# Nanobody design against a beetle lipocalin-family protein

The starting design was a 121-residue nanobody with no reliably predicted position on its target, a lipocalin/cytosolic fatty-acid binding domain-containing protein from Cucujiformia. All structures and outcomes here were computed, not measured.

Target sequence: MVLIEGKYAHQKSENLDEYFKANGVPYIPRKMMCSTNPTVEISKSGDKWTITTTTMFRTVAYTFKLGEGYEEHMPGTVLKSTTTLEGDKLITVCVAPNGSETVRTYSFSDEGMILTYKHKESQQEAIRHFKRL

Starting nanobody: EVQLVESGGGLVQAGGFLRLSCELRGSTISNKIMAWFRQAPGKEREFVAGMRHDGSTAEFVKGRFTISRDNAKSTVYLQMSSLKPEDTAIYFCARVVALSDSPFYDFEFYWGRGTQVTVSS

Backbone model:
Amino acid sequence: MVLIEGKYAHQKSENLDEYFKANGVPYIPRKMMCSTNPTVEISKSGDKWTITTTTMFRTVAYTFKLGEGYEEHMPGTVLKSTTTLEGDKLITVCVAPNGSETVRTYSFSDEGMILTYKHKESQQEAIRHFKRL
Amino acid sequence: EVQLVESGGGLVQAGGFLRLSCELRGSTISNKIMAWFRQAPGKEREFVAGMRHDGSTAEFVKGRFTISRDNAKSTVYLQMSSLKPEDTAIYFCARVVALSDSPFYDFEFYWGRGTQVTVSS
């Protein structure tokens, strides 16, 4: 029932530094990423969803069908990602070639969107809060 | 041959203003991500502000520091206001290159020599 498609502007974050550290992000890039205010756009065309994230450094878009795997490219590796819709949430599970797993959960409400990150091995979690534009 | 040249640092009293300049000599900045970092004694270098080639910005010291650019002069600026003693540091200009398609991953930095900013109380 909650509207998912739209543009979302970053408001604040919690525990991002520790999350990125657990994911092996070096110190300077980690601090830069914690200082950015991304914009997220979510759109749907037919059975295809597109999530576009814009930061001061890059714009990255992934297009997928729910339940079907797609690739997310990282330095030196490619993750196998699958996104599902569960109620008012989009849930993306990313698996590295070594079996390491991370999960992003997009939770929608009338006020905006909360993006929760979890690194399974370390149990580190982080949160970004977004307001709907 | 290609180099980043910072200028505009100095000694200033708390509450004061400074404008730092960074010229990229030997190339244009019109298609580059440019950023300012700072490093206080005994601390790691930290992000201050950045600007994409499309003019969009990110600022760590919100409301006090503003980044801008002049593509014709291949120069990026950092306007610093309401300076505090904790802003004392060497300020570095950088060209930032994203090394992956992910917004979360490694960057390569090409650094200037830095310019000292000292804010007295």

Residues are numbered sequentially along each chain, not by an antibody scheme. Each mutant was made from the current lead, the best design up to that point, and compared with it.

Mutant 1. Changing serine 102 to glycine, in CDR3, left predicted engagement comparable to the starting design. Neither version had a dependable pose, so removing the hydroxyl group could not be tied to any contact. The lead was unchanged.

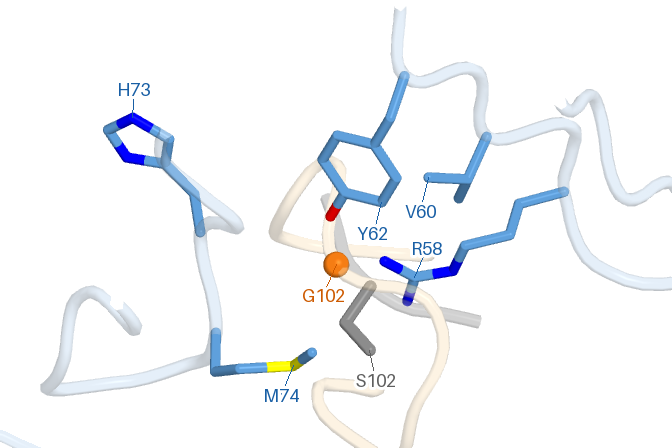
Serine 102 to glycine near target Arg58, Tyr62 and His73, with old side chains gray, new ones orange and target residues blue. The close-ups each come from a single predicted structure, whose polar contacts are dashed; the text goes by what most predictions agree on, which may be fewer bonds.

Mutant 2. With CDR3 phenylalanine 107 changed to isoleucine, engagement likely faded. An aromatic ring gave way to a smaller, branched group, but with both poses uncertain, no contact explained the drop. The mutation was discarded.

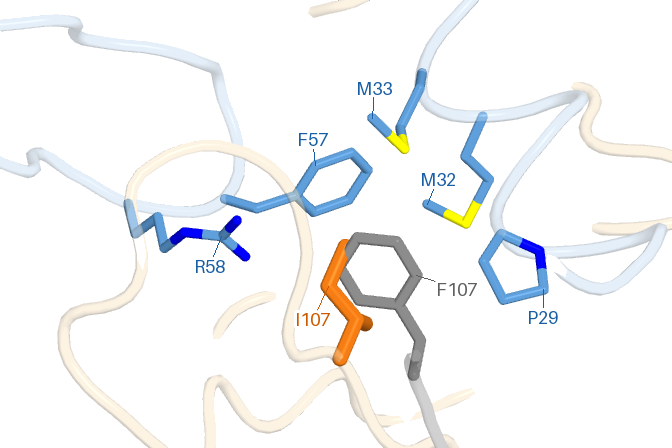
Phenylalanine 107 to isoleucine, with target Met32, Met33, Phe57 and Arg58.

Mutant 3. On changing CDR3 aspartate 101 to glycine, predicted binding held. Removing the negative charge did not settle the nanobody on the target, and the starting design remained the lead.

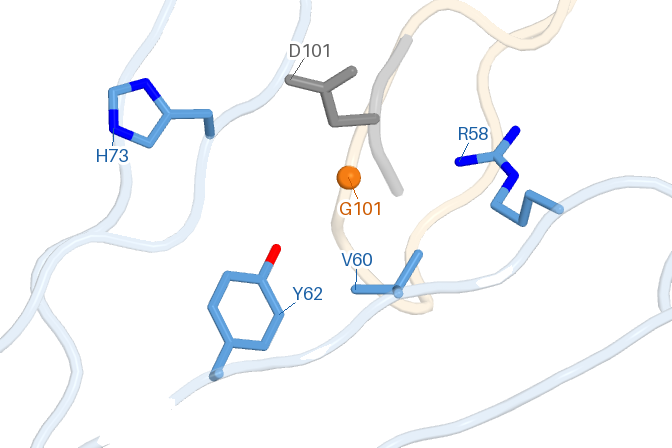
Aspartate 101 to glycine, with target Arg58, Val60, Tyr62 and His73.

Mutant 4. Isoleucine 33 to tyrosine in CDR1, with glycine 50 to tyrosine in CDR2, likely meant worse binding. The added rings produced no reliable pose, leaving the cause unclear. Neither was kept.

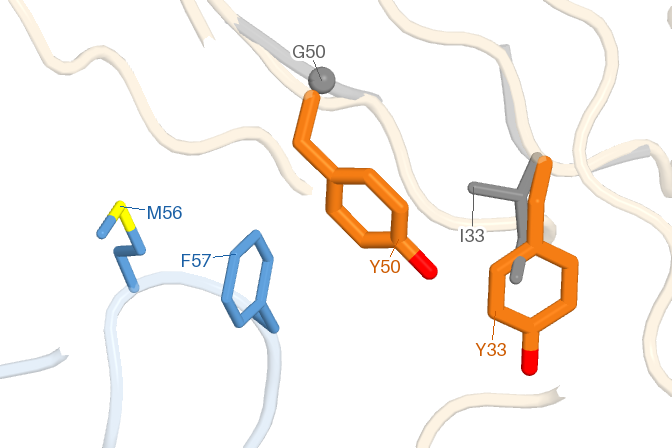
Isoleucine 33 and glycine 50 to tyrosine near target Met56 and Phe57, with the old binder laid onto the new pose.

Mutant 5. Changing CDR3 proline 103 to glycine gave stronger predicted binding than the lead. A well-defined pose appeared, with the Gly103 backbone hydrogen bonding to target Arg58 and to the backbone of target His73. Proline restricts the chain and lacks an amide hydrogen, so glycine probably freed the loop to form these bonds. This became the current lead.

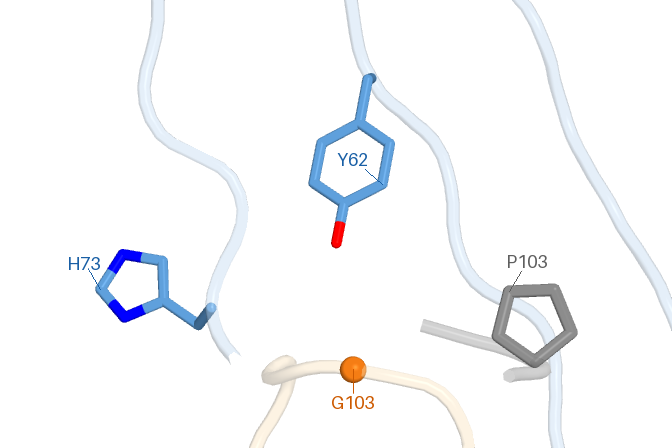
Proline 103 to glycine near target Tyr62 and His73, with the old binder laid onto the new pose.

Mutant 6. With CDR2 threonine 57 changed to serine, the nanobody was predicted to bind about as before. Neither side chain touched the target consistently. Elsewhere, binder Arg52 lost its hydrogen bond to the target Met56 backbone and binder Asp106 left target Pro75, at no evident cost. The lead stayed.

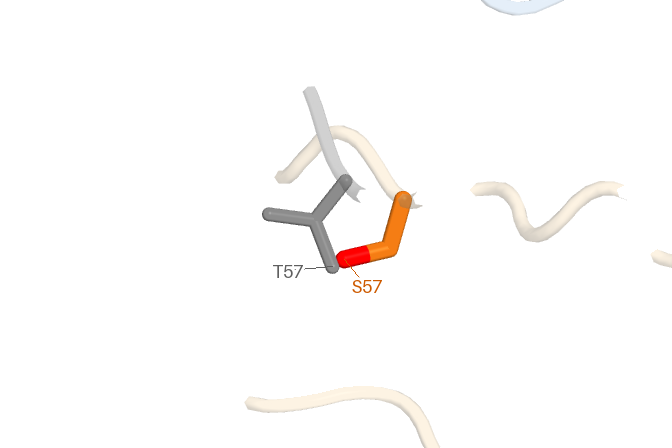
Threonine 57 to serine, with no target residue close enough to draw.

Mutant 7. Changing alanine 98 and serine 102 to aspartate, both in CDR3, sharply reduced predicted engagement. Ala98 had rested against target Arg58, while Ser102 had bonded to that arginine through its backbone and touched target His73. The mutant had no dependable pose and was dropped. Despite the arginine's positive charge, these snug positions may have been unable to accommodate two carboxylates.

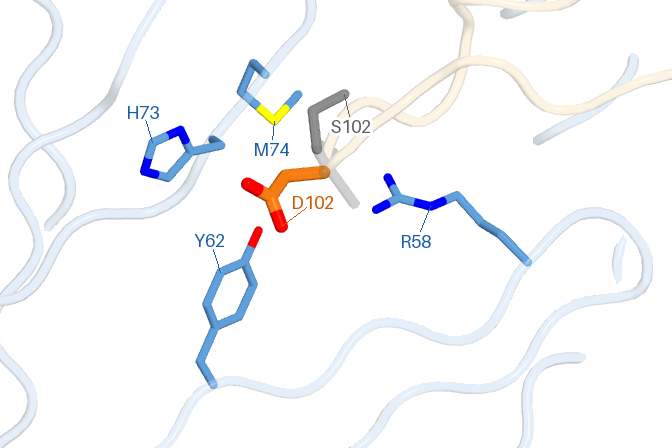
Serine 102 to aspartate, with target Arg58, Tyr62, His73 and Met74.

Mutant 8. With isoleucine 33 changed to phenylalanine and CDR3 tyrosine 105 to isoleucine, engagement likely weakened. Ile33 had contacted target Phe57, and Tyr105 had filled a hydrophobic pocket of target Phe20, Val25, Met33, Met74 and Pro75. The pose became uncertain, and either mutation could have been responsible. Both were discarded.

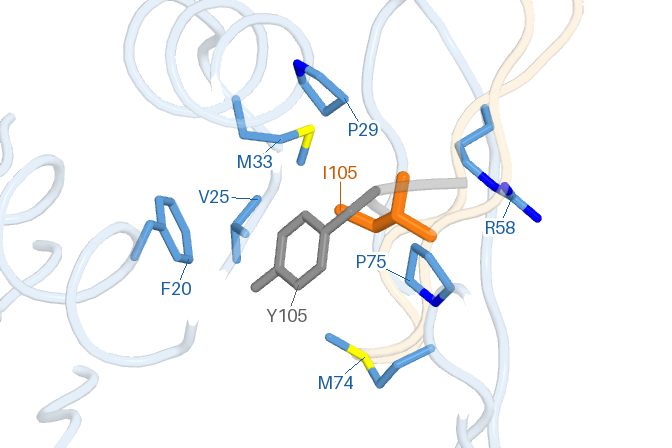
Tyrosine 105 to isoleucine near target Phe20, Val25, Met33 and Pro75, with the mutant laid onto the earlier pose.

Mutant 9. On changing CDR3 leucine 99 to tyrosine, predicted binding worsened greatly. Leu99 had only grazed target Arg58, yet the mutant lost its defined pose. So light a contact did not explain so large an effect. Leucine was retained.

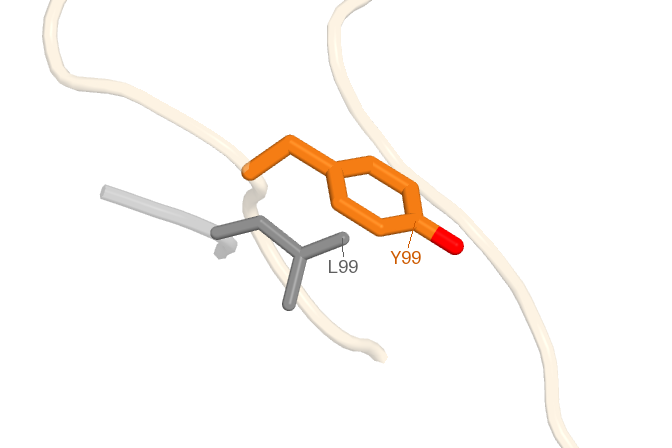
Leucine 99 to tyrosine, with no target residue close enough to draw.

Mutant 10. Tyrosine 105 to leucine, made alone, likely meant worse binding. The ring's packing against target Phe20, Val25, Met33, Met74 and Pro75 gave way to an uncertain pose. Leucine is hydrophobic too, so the pocket probably needed the reach or flat face of a ring. The lead stood.

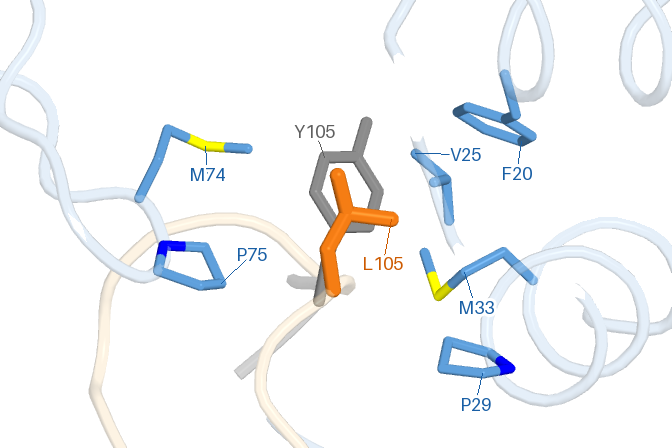
Tyrosine 105 to leucine, with target Phe20, Val25, Met33, Met74 and Pro75.

Mutant 11. Aspartate 106 to glutamate with phenylalanine 109 to valine, both in CDR3, gave far weaker predicted binding than the lead. Asp106 had touched target Pro75, and Phe109 had covered target Ile28, Pro29 and Met32. No reliable pose remained. Valine may have been too small for that helical patch, though the longer acid could also have contributed. Neither was kept.

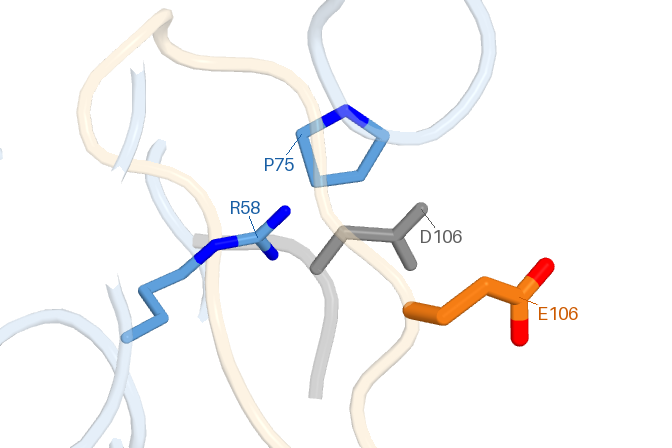
Aspartate 106 to glutamate near target Arg58 and Pro75, with the mutant laid onto the earlier pose.

Mutant 12. With CDR2 arginine 52 changed to tyrosine and leucine 99 to isoleucine, the nanobody was predicted to bind much more loosely. Arg52 had lain against target Met56 and hydrogen bonded to its backbone, while Leu99 had brushed target Arg58. The pose became uncertain and the pair was dropped. Mutant 6 had tolerated losing that bond, so its loss alone seemed an insufficient explanation.

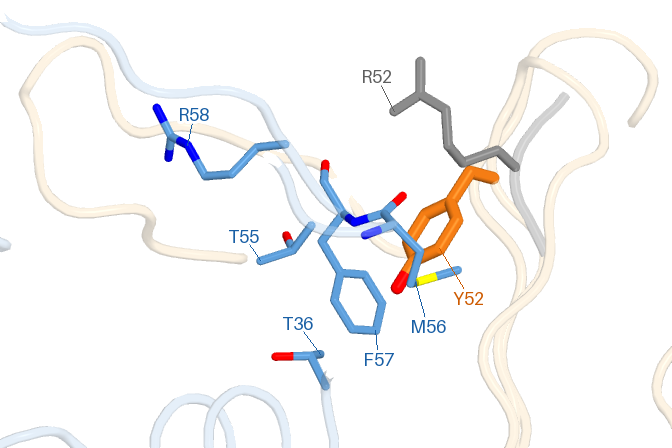
Arginine 52 to tyrosine near target Thr55, Met56 and Phe57, with the mutant laid onto the earlier pose.

Mutant 13. Changing CDR3 serine 100 to proline and tyrosine 105 to phenylalanine greatly improved predicted engagement. Phe105 kept the tyrosine's pocket contacts and added target Pro29. Position 100 gave up its backbone hydrogen bond to target Arg58 and had no lasting contact, but binder Ser102 gained a hydrogen bond to that arginine. Binder Val96 met target Met32, while binder Phe37 left it and Asp106 left target Pro75. Shedding a hydroxyl may have suited the oily pocket, and proline may have stiffened the loop, but neither was tested alone. This became the current lead.

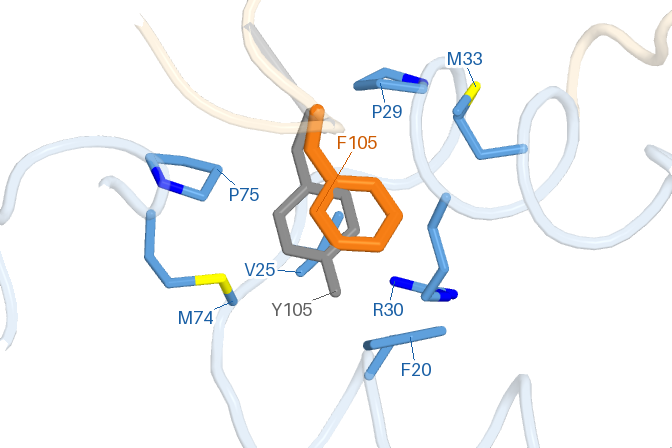
Tyrosine 105 to phenylalanine, with target Phe20, Val25, Pro29, Met33, Met74 and Pro75.

Mutant 14. With isoleucine 33 changed to aspartate, leucine 99 to histidine, glycine 103 to glutamine and phenylalanine 105 to serine, engagement likely faded steeply. In the lead, Ile33 touched target Phe57, the Leu99 and Gly103 backbones bonded to target Arg58, and Phe105 filled the pocket. The mutant had no dependable pose. Polar groups probably suited these largely nonpolar surroundings poorly, though no single mutation could be blamed. All were discarded.

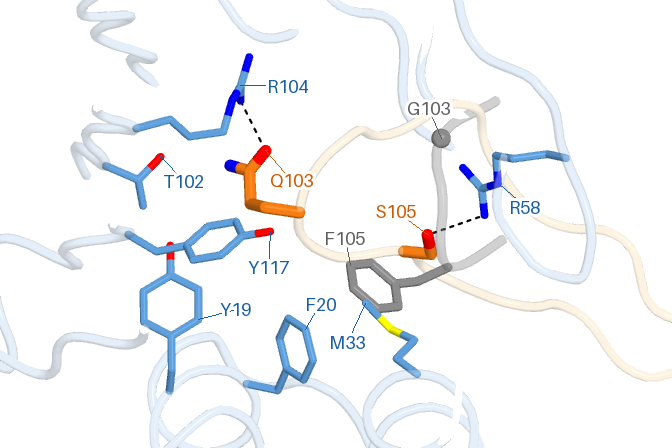
Phenylalanine 105 to serine and glycine 103 to glutamine, with target Tyr19, Phe20, Met33 and Arg58.

Mutant 15. On changing threonine 57 to serine and alanine 58 to threonine in CDR2, plus valine 96 to proline and serine 102 to glycine in CDR3, predicted binding improved. Position 57 still grazed target Met56, and position 58 still packed against it. Pro96 kept target Met32 and added target Phe57, while Gly102 bonded to target Arg58 through its backbone. Binder Phe37 regained target Met32, and binder Phe104 moved from target Val60 to Met33 and Thr55. Broader hydrophobic packing plausibly helped, but credit could not be assigned, and the mutations at 57 and 102 had each been neutral in earlier leads. All four were carried forward.

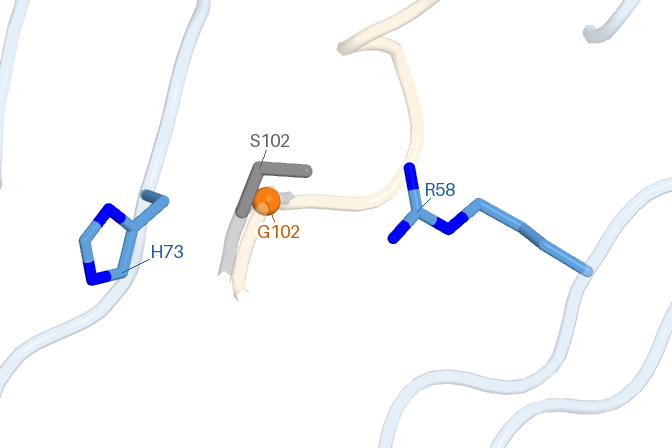
Serine 102 to glycine, with target Arg58 and His73.

Mutant 16. Phenylalanine 107 to tryptophan likely meant much worse binding. Phe107 had sat among target Met32, Met33, Phe57 and Arg58, whereas the tryptophan mutant had no reliable pose and was dropped. Since isoleucine had also fared worse in the starting design, this site probably favored phenylalanine's particular size and shape.

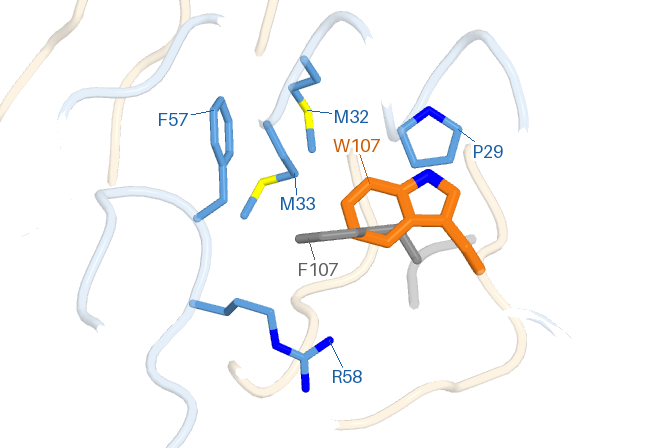
Phenylalanine 107 to tryptophan near target Met32, Met33, Phe57 and Arg58, with the mutant laid onto the earlier pose.

The best design was mutant 15, which combined its own mutations with those of mutants 5 and 13. It had a confidently modelled interface and was predicted to bind far better than the start.

Final nanobody: EVQLVESGGGLVQAGGFLRLSCELRGSTISNKIMAWFRQAPGKEREFVAGMRHDGSSTEFVKGRFTISRDNAKSTVYLQMSSLKPEDTAIYFCARPVALPDGGFFDFEFYWGRGTQVTVSS

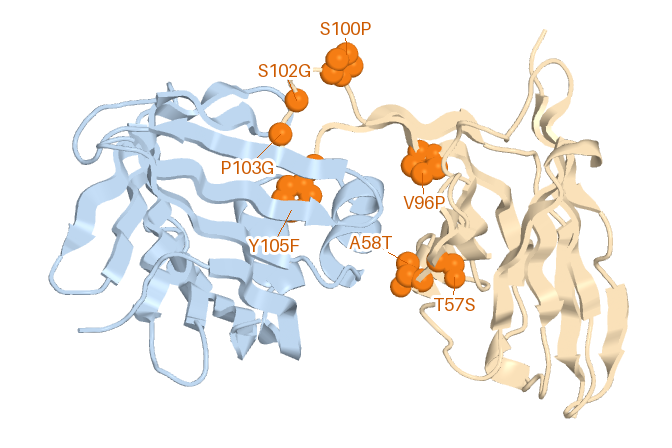
The final complex, with the target pale blue, the binder pale orange and side chains that differ from the start as orange spheres.

The predictions favored a hydrophobic grip on the target's helical face, led by CDR3 rings. Phe105 occupied the pocket around target Phe20, Val25, Met33 and Pro75, Phe107 lay between target Met32 and Phe57, Phe109 covered target Ile28 and Pro29, and Phe104 reached target Thr53 and Thr55. Framework Phe37, Phe47 and Trp111 extended this surface, while binder Ile33 and Pro96 met target Phe57, and binder Arg52 and Thr58 met target Met56.

The polar anchor was target Arg58, held by the backbones of binder Leu99, Gly102, Gly103 and Asp106. The predictions favored glycine at 103, a small neutral residue at 102, leucine at 99 and phenylalanine at 105 and 107, with proline at 96 and 100 supported only in combination. They disfavored aliphatic replacements for the rings, extra bulk at 99 or 107, and the pair of acids placed beside target Arg58.